Q: What surface of the target does this binder cover?

A: A mostly helical patch on an XRE family transcriptional regulator from Sphingomonadales, rich in arginines, with serine, proline and phenylalanine among them. Nothing here is measured: both structures and outcomes are computed predictions.

Q: The binder is an 88-residue minibinder, and these are the starting sequences.

Target: MRLLTLVERHLKKHGVRPSRFGRVAAGDPRFVFDLRRGREPRATTITRVAGFITAADAQATNLPATSIMDARR

Binder: QNLANLSRQQKKDLIDNGFDASEQLIDVGENPGATSPAQRADALRVAREFLRRLRAAGLGDIVRDILDDVREAAESNPLVARFYERLQ

In the binder's first helix, Phe19 rests on target Ser19, Pro29 and Arg30, while Glu23 forms salt bridges with target Arg17, Arg20 and Arg23. Would you expect Phe19Trp/Glu23Tyr to loosen its hold?

A: No, the predicted hold is about the same, so the starting design remains the running best. The binder sits differently, with Trp19 on target Pro29 and Arg30, and Tyr23 on target Phe33. Aromatic packing may offset the lost salt bridges.

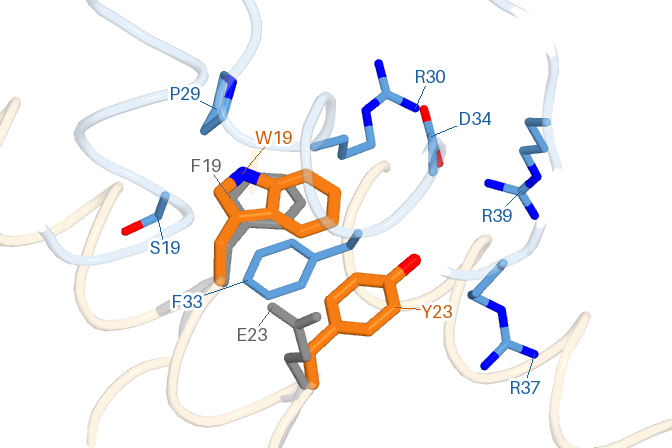
Phe19Trp/Glu23Tyr near target Pro29, Arg30 and Phe33, with the old binder overlaid on the new pose; old side chains are gray, new ones orange and target residues blue. Only one of the repeated predictions is pictured each time, with dashes for its possible hydrogen bonds; the discussion ignores those that don't recur across predictions.

Q: Binder Ile26 lies against target Arg17. In the third helix, Ile62 touches target Arg30, and Asp69 contacts Arg17 and Phe33 while hydrogen bonding to Ser19. Should I prioritize Ile26His/Ile62Ser/Asp69Val?

A: No, predicted binding falls steeply, and no reliable pose emerges. Valine's side chain cannot hydrogen bond to target Ser19, a plausible cause, though the other mutations may contribute.

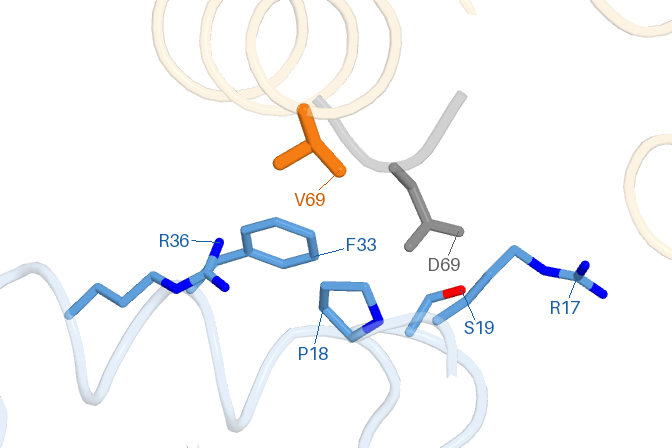
Asp69Val overlaid on the earlier pose, near target Arg17, Ser19 and Phe33.

Q: Binder Asp65 touches target Phe33 and pairs with Arg37, a helical turn from the binder's Asp69. How does Asp65Glu/Asp69Met alter recognition?

A: Predicted recognition worsens, and the binder's placement becomes uncertain. Position 65 keeps its charge, so I suspect the loss of the carboxylate facing target Ser19, but neither mutation appears alone.

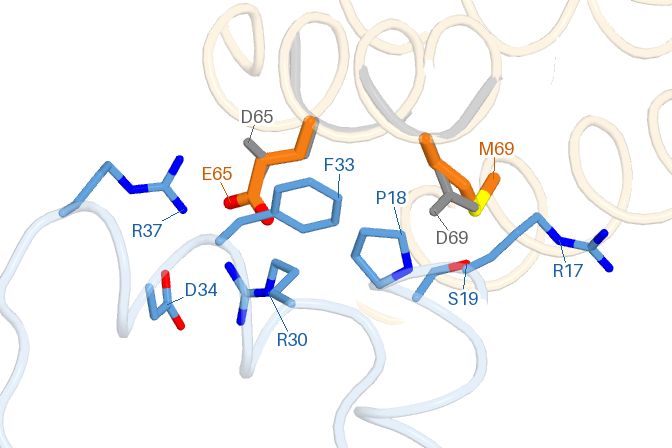
Asp65Glu/Asp69Met overlaid on the earlier pose, near target Ser19, Phe33 and Arg37.

Q: Binder Arg64 sits near the like charge of target Arg37, and Ala73 has no lasting contact. Would Arg64Lys/Ala73Ser weaken the hold?

A: No, the modelled hold is essentially unchanged, and the running best stays. Neither new residue settles against the target. Lysine is still positive, and any repulsion relieved seems minor.

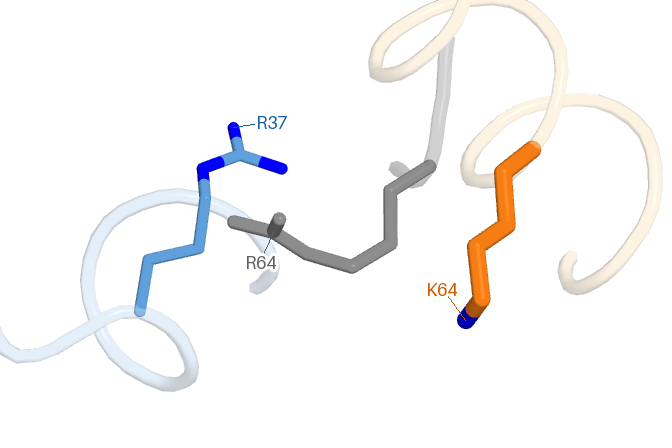
Arg64Lys and target Arg37.

Q: Binder Glu30 pairs with target Arg17, and Glu72 pairs with Arg36 while touching Pro18. Is Glu30Leu/Glu72Asn worth making?

A: Deprioritize it: predicted binding falls, with no dependable pose. Both replacements are neutral, so the likely cost is losing salt bridges to a positive surface. Which matters more is unresolved.

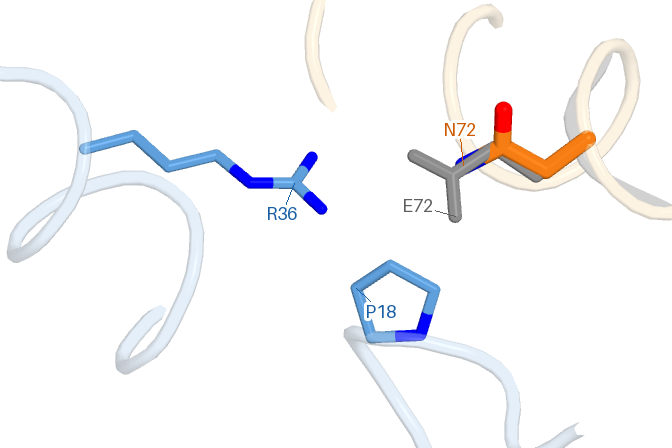
Glu72Asn overlaid on the earlier pose, near target Pro18 and Arg36.

Q: Binder Gly60 has no persistent contact, while Asp69 lies against target Arg17, Ser19 and Phe33. What does Gly60Asp/Asp69Glu do to recognition?

A: Predicted recognition improves greatly, and this becomes the running best. Glu69 keeps the hydrogen bonds to target Ser19, including its backbone, and now packs against Pro18 and Ser19 too. Binder Glu23 also gains a hydrogen bond to Ser19. The extra methylene probably seats the carboxylate better. Asp60 stays off the target, but could help through overall charge, so the credit is unassigned.

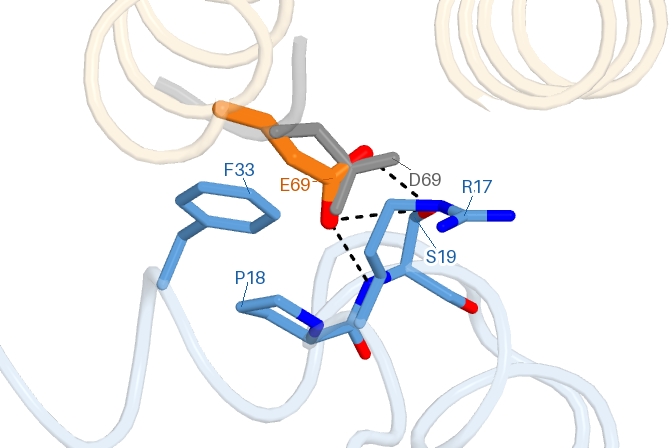
Asp69Glu with target Arg17, Pro18, Ser19 and Phe33.

Q: Binder Asp61 only grazes target Arg30, whereas Glu69 nestles among Arg17, Pro18, Ser19 and Phe33. Would you expect Asp61Glu/Glu69Ser to loosen the hold?

A: Yes, it is predicted to loosen. Ser69 merely brushes target Phe33, and binder Asp65 loses a salt bridge to Arg30. Glu61 pairs with target Arg37 and Arg39, though it nears the negative Asp34, and binder Ile15 meets Arg30. These gains apparently cannot make up for a serine too short to reach target Ser19.

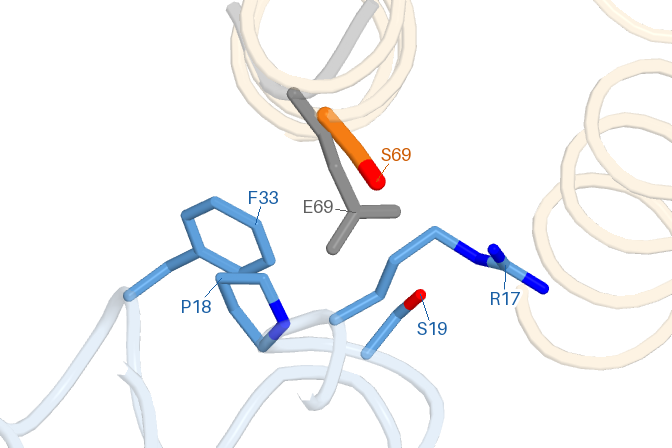
Glu69Ser with target Arg17, Pro18, Ser19 and Phe33.

Q: Binder Phe19 now covers target Ser19, Pro29 and Phe33. Glu23 pairs with target Arg20 and Arg23 and, like Glu69, hydrogen bonds to Ser19. Should I prioritize Phe19Lys/Glu23Gln/Glu69Ala?

A: No, predicted binding drops sharply, leaving no trustworthy pose. The design removes an aromatic ring and both carboxylates around target Ser19, and brings a positive charge toward arginines. Any of these could hurt.

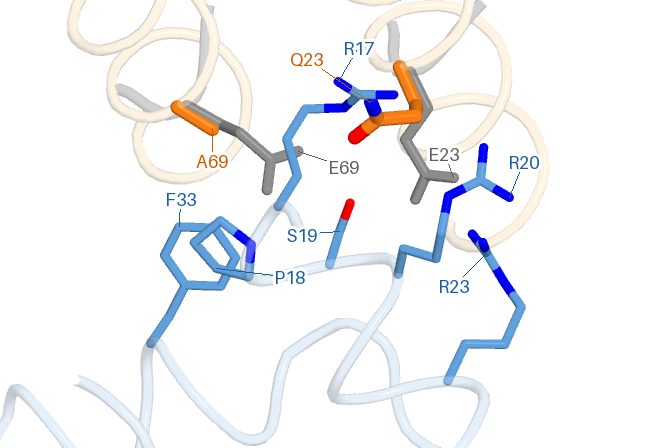
Glu23Gln/Glu69Ala overlaid on the earlier pose, near target Ser19, Arg20, Arg23 and Phe33.

Q: With binder Glu69 left in place, how does Phe19Gly/Glu23Lys, at that same ring and acid, alter recognition?

A: It is far worse in the prediction, and the binder finds no clear placement. Glycine gives up the packing and tends to destabilize helices, while lysine would face target Arg20 and Arg23. Glu69 is apparently insufficient without support from the first helix.

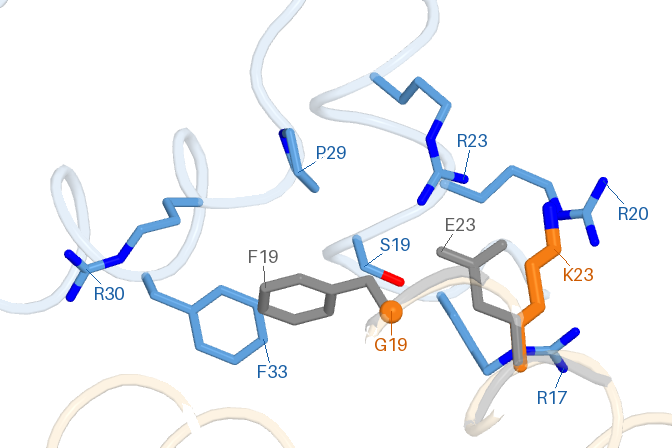
Phe19Gly/Glu23Lys overlaid on the earlier pose, near target Ser19, Arg20, Arg23, Pro29 and Phe33.

Q: Binder Asp65 pairs with target Arg30 and Arg37 and touches Phe33. Gln1 and Asp68 make no stable contact. Would Gln1Pro/Asp65Ser/Asp68Glu loosen the hold?

A: No, the computed hold hardly changes, and these mutations are not kept. Ser65 stays on target Phe33 and hydrogen bonds to Arg37. The longer Glu68 reaches Phe33 and pairs with Arg36, and binder Ile15 meets Arg30. Pro1 makes no steady contact. Gains and losses may roughly cancel.

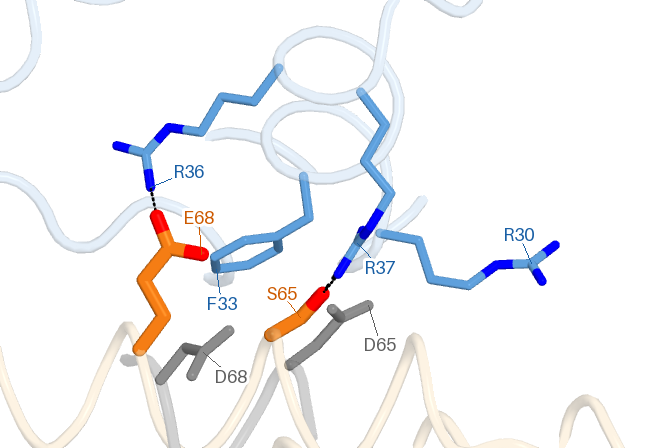
Asp65Ser/Asp68Glu with target Arg30, Phe33, Arg36 and Arg37.

Q: Binder Gly29, in the first helix, has no steady target contact either. Should I prioritize Gly29Leu/Asp65Ser/Asp68Glu?

A: Yes, predicted binding rises, making this the running best. Ser65, Glu68 and Ile15 behave as in the previous design, and binder Asp16 gains a backbone hydrogen bond with target Arg23. The comparison points to Gly29Leu, or to leaving Gln1 alone. Leu29 does not engage the target, but replacing glycine may steady the helix.

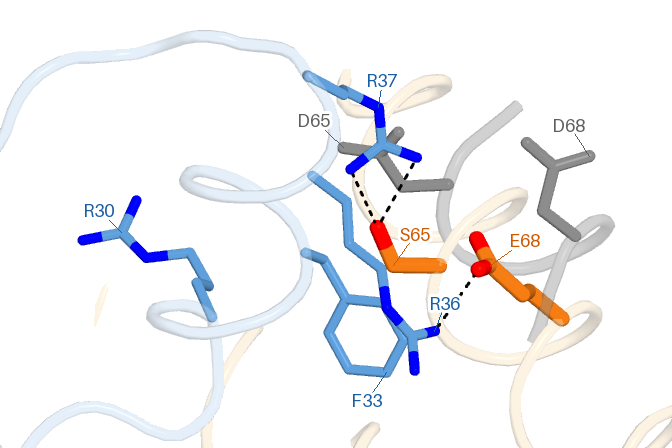
Asp65Ser/Asp68Glu with target Arg30, Phe33, Arg36 and Arg37.

Q: Binder Asp20 forms a salt bridge with target Arg23, and Arg64 remains near target Arg37. How does Asp20Lys/Arg64Trp affect recognition?

A: Predicted recognition is much the same, so the running best stands. Lys20 lies against target Arg23, and Trp64 skims Arg37. Binder Glu23 gains packing on target Arg20, while Asp16 loses its hydrogen bond. The salt bridge may be dispensable, or removing the positive charge at 64 may compensate.

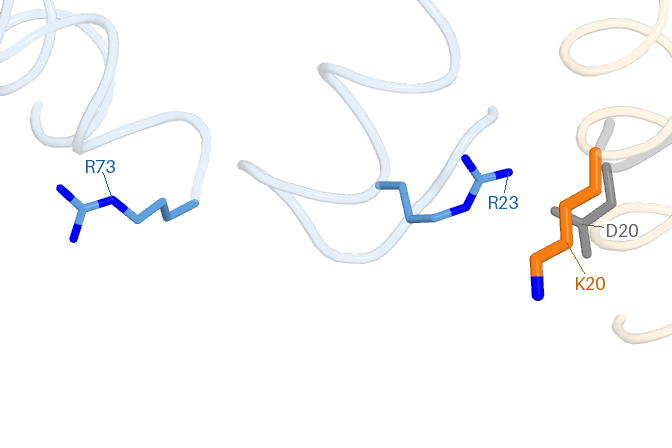
Asp20Lys with target Arg23 and Arg73.

Q: Binder Leu3 is in a loop without lasting target contact. Would Leu3Phe/Asp20Gln, which also alters that partner of target Arg23, loosen the hold?

A: No, the expected hold is similar, and the running best is unchanged. Gln20 hardly reaches target Arg23, Phe3 stays clear, and binder Asp16 again loses its hydrogen bond. This strengthens the inference that position 20 needs no acid.

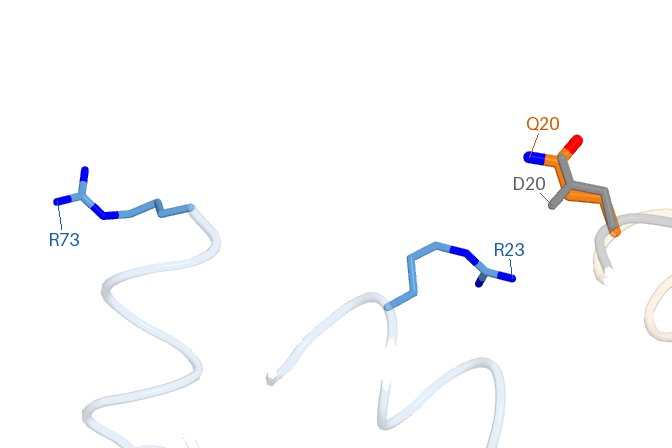
Asp20Gln with target Arg23 and Arg73.

Q: Binder Glu23 bonds with target Ser19 and Arg23, and Ile26 rests on Arg17. Does Glu23Met/Ile26Arg deserve priority?

A: No, predicted binding falls a long way, and the pose is unresolved. Methionine gives up those polar contacts, and Arg26 would confront target Arg17. Since Tyr23 is tolerated alongside Trp19 in another pose, losing the acid may not be the whole explanation.

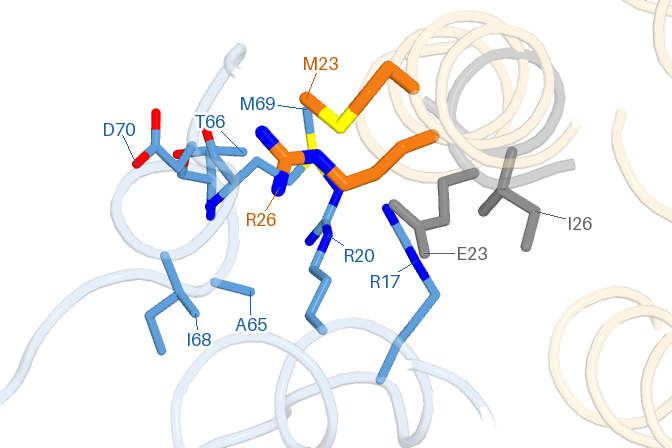
Glu23Met/Ile26Arg overlaid on the earlier pose, near target Arg17 and Arg20.

Q: Binder Ile62 leans on target Arg30, while Arg86, in the fourth helix, has no regular contact. How does Ile62Ser/Arg86Glu change recognition?

A: Predicted recognition improves, and this becomes the running best. Ser62 scarcely touches target Arg30, and binder Phe19 now packs against that arginine. The smaller residue may make room for the ring. Glu86 stays off the target but makes the binder more negative, which could also help. Ile62Ser is therefore unlikely to explain the earlier drop with His26 and Val69 by itself.

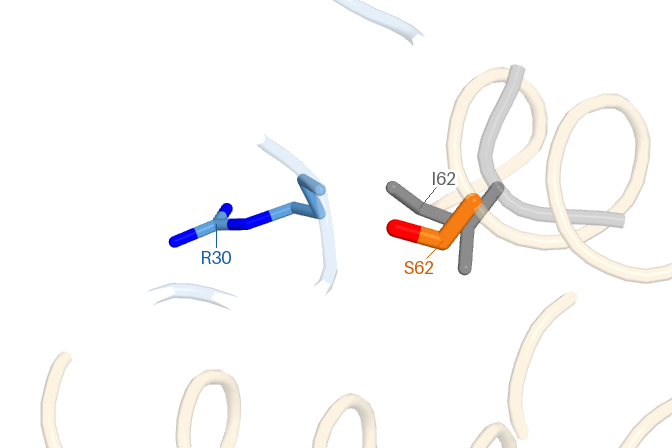
Ile62Ser and target Arg30.

Q: Binder Ser65 touches target Phe33 and hydrogen bonds to Arg37, and Glu69 still holds Ser19. Would you expect Ser65His/Glu69Lys to loosen the hold?

A: Yes, the predicted hold is much weaker, with no credible pose. Lysine cannot accept the hydrogen bonds that glutamate can, and puts a positive charge near target Arg17. Histidine's bulk may add to the cost.

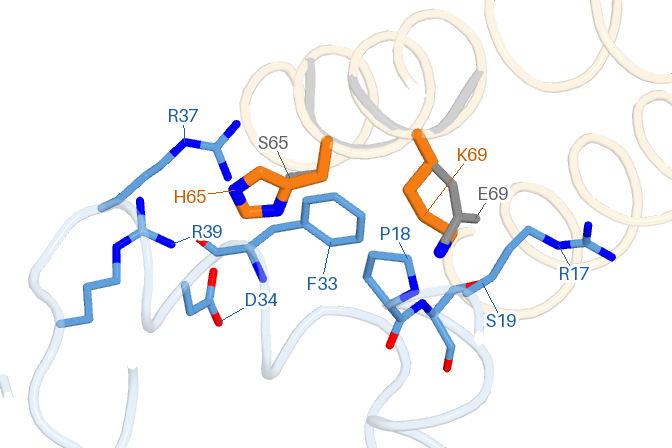
Ser65His/Glu69Lys overlaid on the earlier pose, near target Arg17, Ser19, Phe33 and Arg37.

Q: Which design is best overall?

A: The one carrying Gly29Leu/Gly60Asp/Ile62Ser/Asp65Ser/Asp68Glu/Asp69Glu/Arg86Glu. It is predicted to bind far better than the start, with a confidently modelled interface.

Final binder: QNLANLSRQQKKDLIDNGFDASEQLIDVLENPGATSPAQRADALRVAREFLRRLRAAGLDDSVRSILEEVREAAESNPLVARFYEELQ

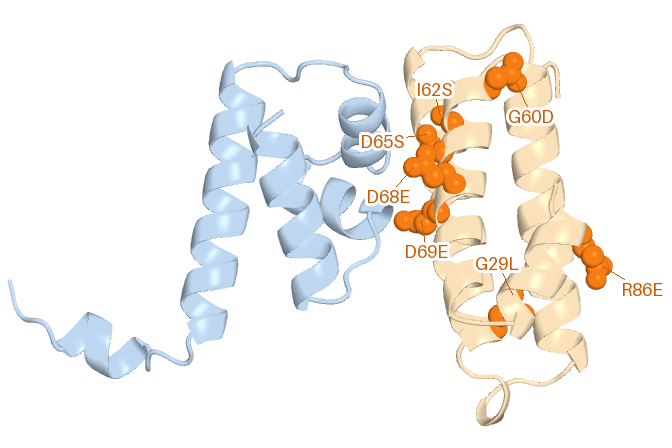
The whole final complex, with the target pale blue, the binder pale orange and side chains that differ from the start as orange spheres.

Q: What does this target want from a binder?

A: The predictions favor an acidic face on the first and third helices, centred on Glu69, which hydrogen bonds to target Ser19 and packs among Arg17, Pro18 and Phe33. Every design lacking an acid there fares worse, though each carries other mutations.

On the first helix, they favor an aromatic residue at 19 over target Pro29, Arg30 and Phe33, glutamate at 23 for Ser19 and Arg23, and Ile26 with acidic Asp27 and Glu30 around Arg17. On the third, Glu68 and Glu72 serve target Arg36, with Glu68 also reaching Arg37, and small serines fit at 62 and 65. Binder positions 20 and 64 are tolerant, and a helix-forming residue at 29 may help indirectly.

The predictions argue against positive charges at binder positions 19, 23, 26 and 69, against stripping the ring from 19, and against neutralizing 30 and 72 together.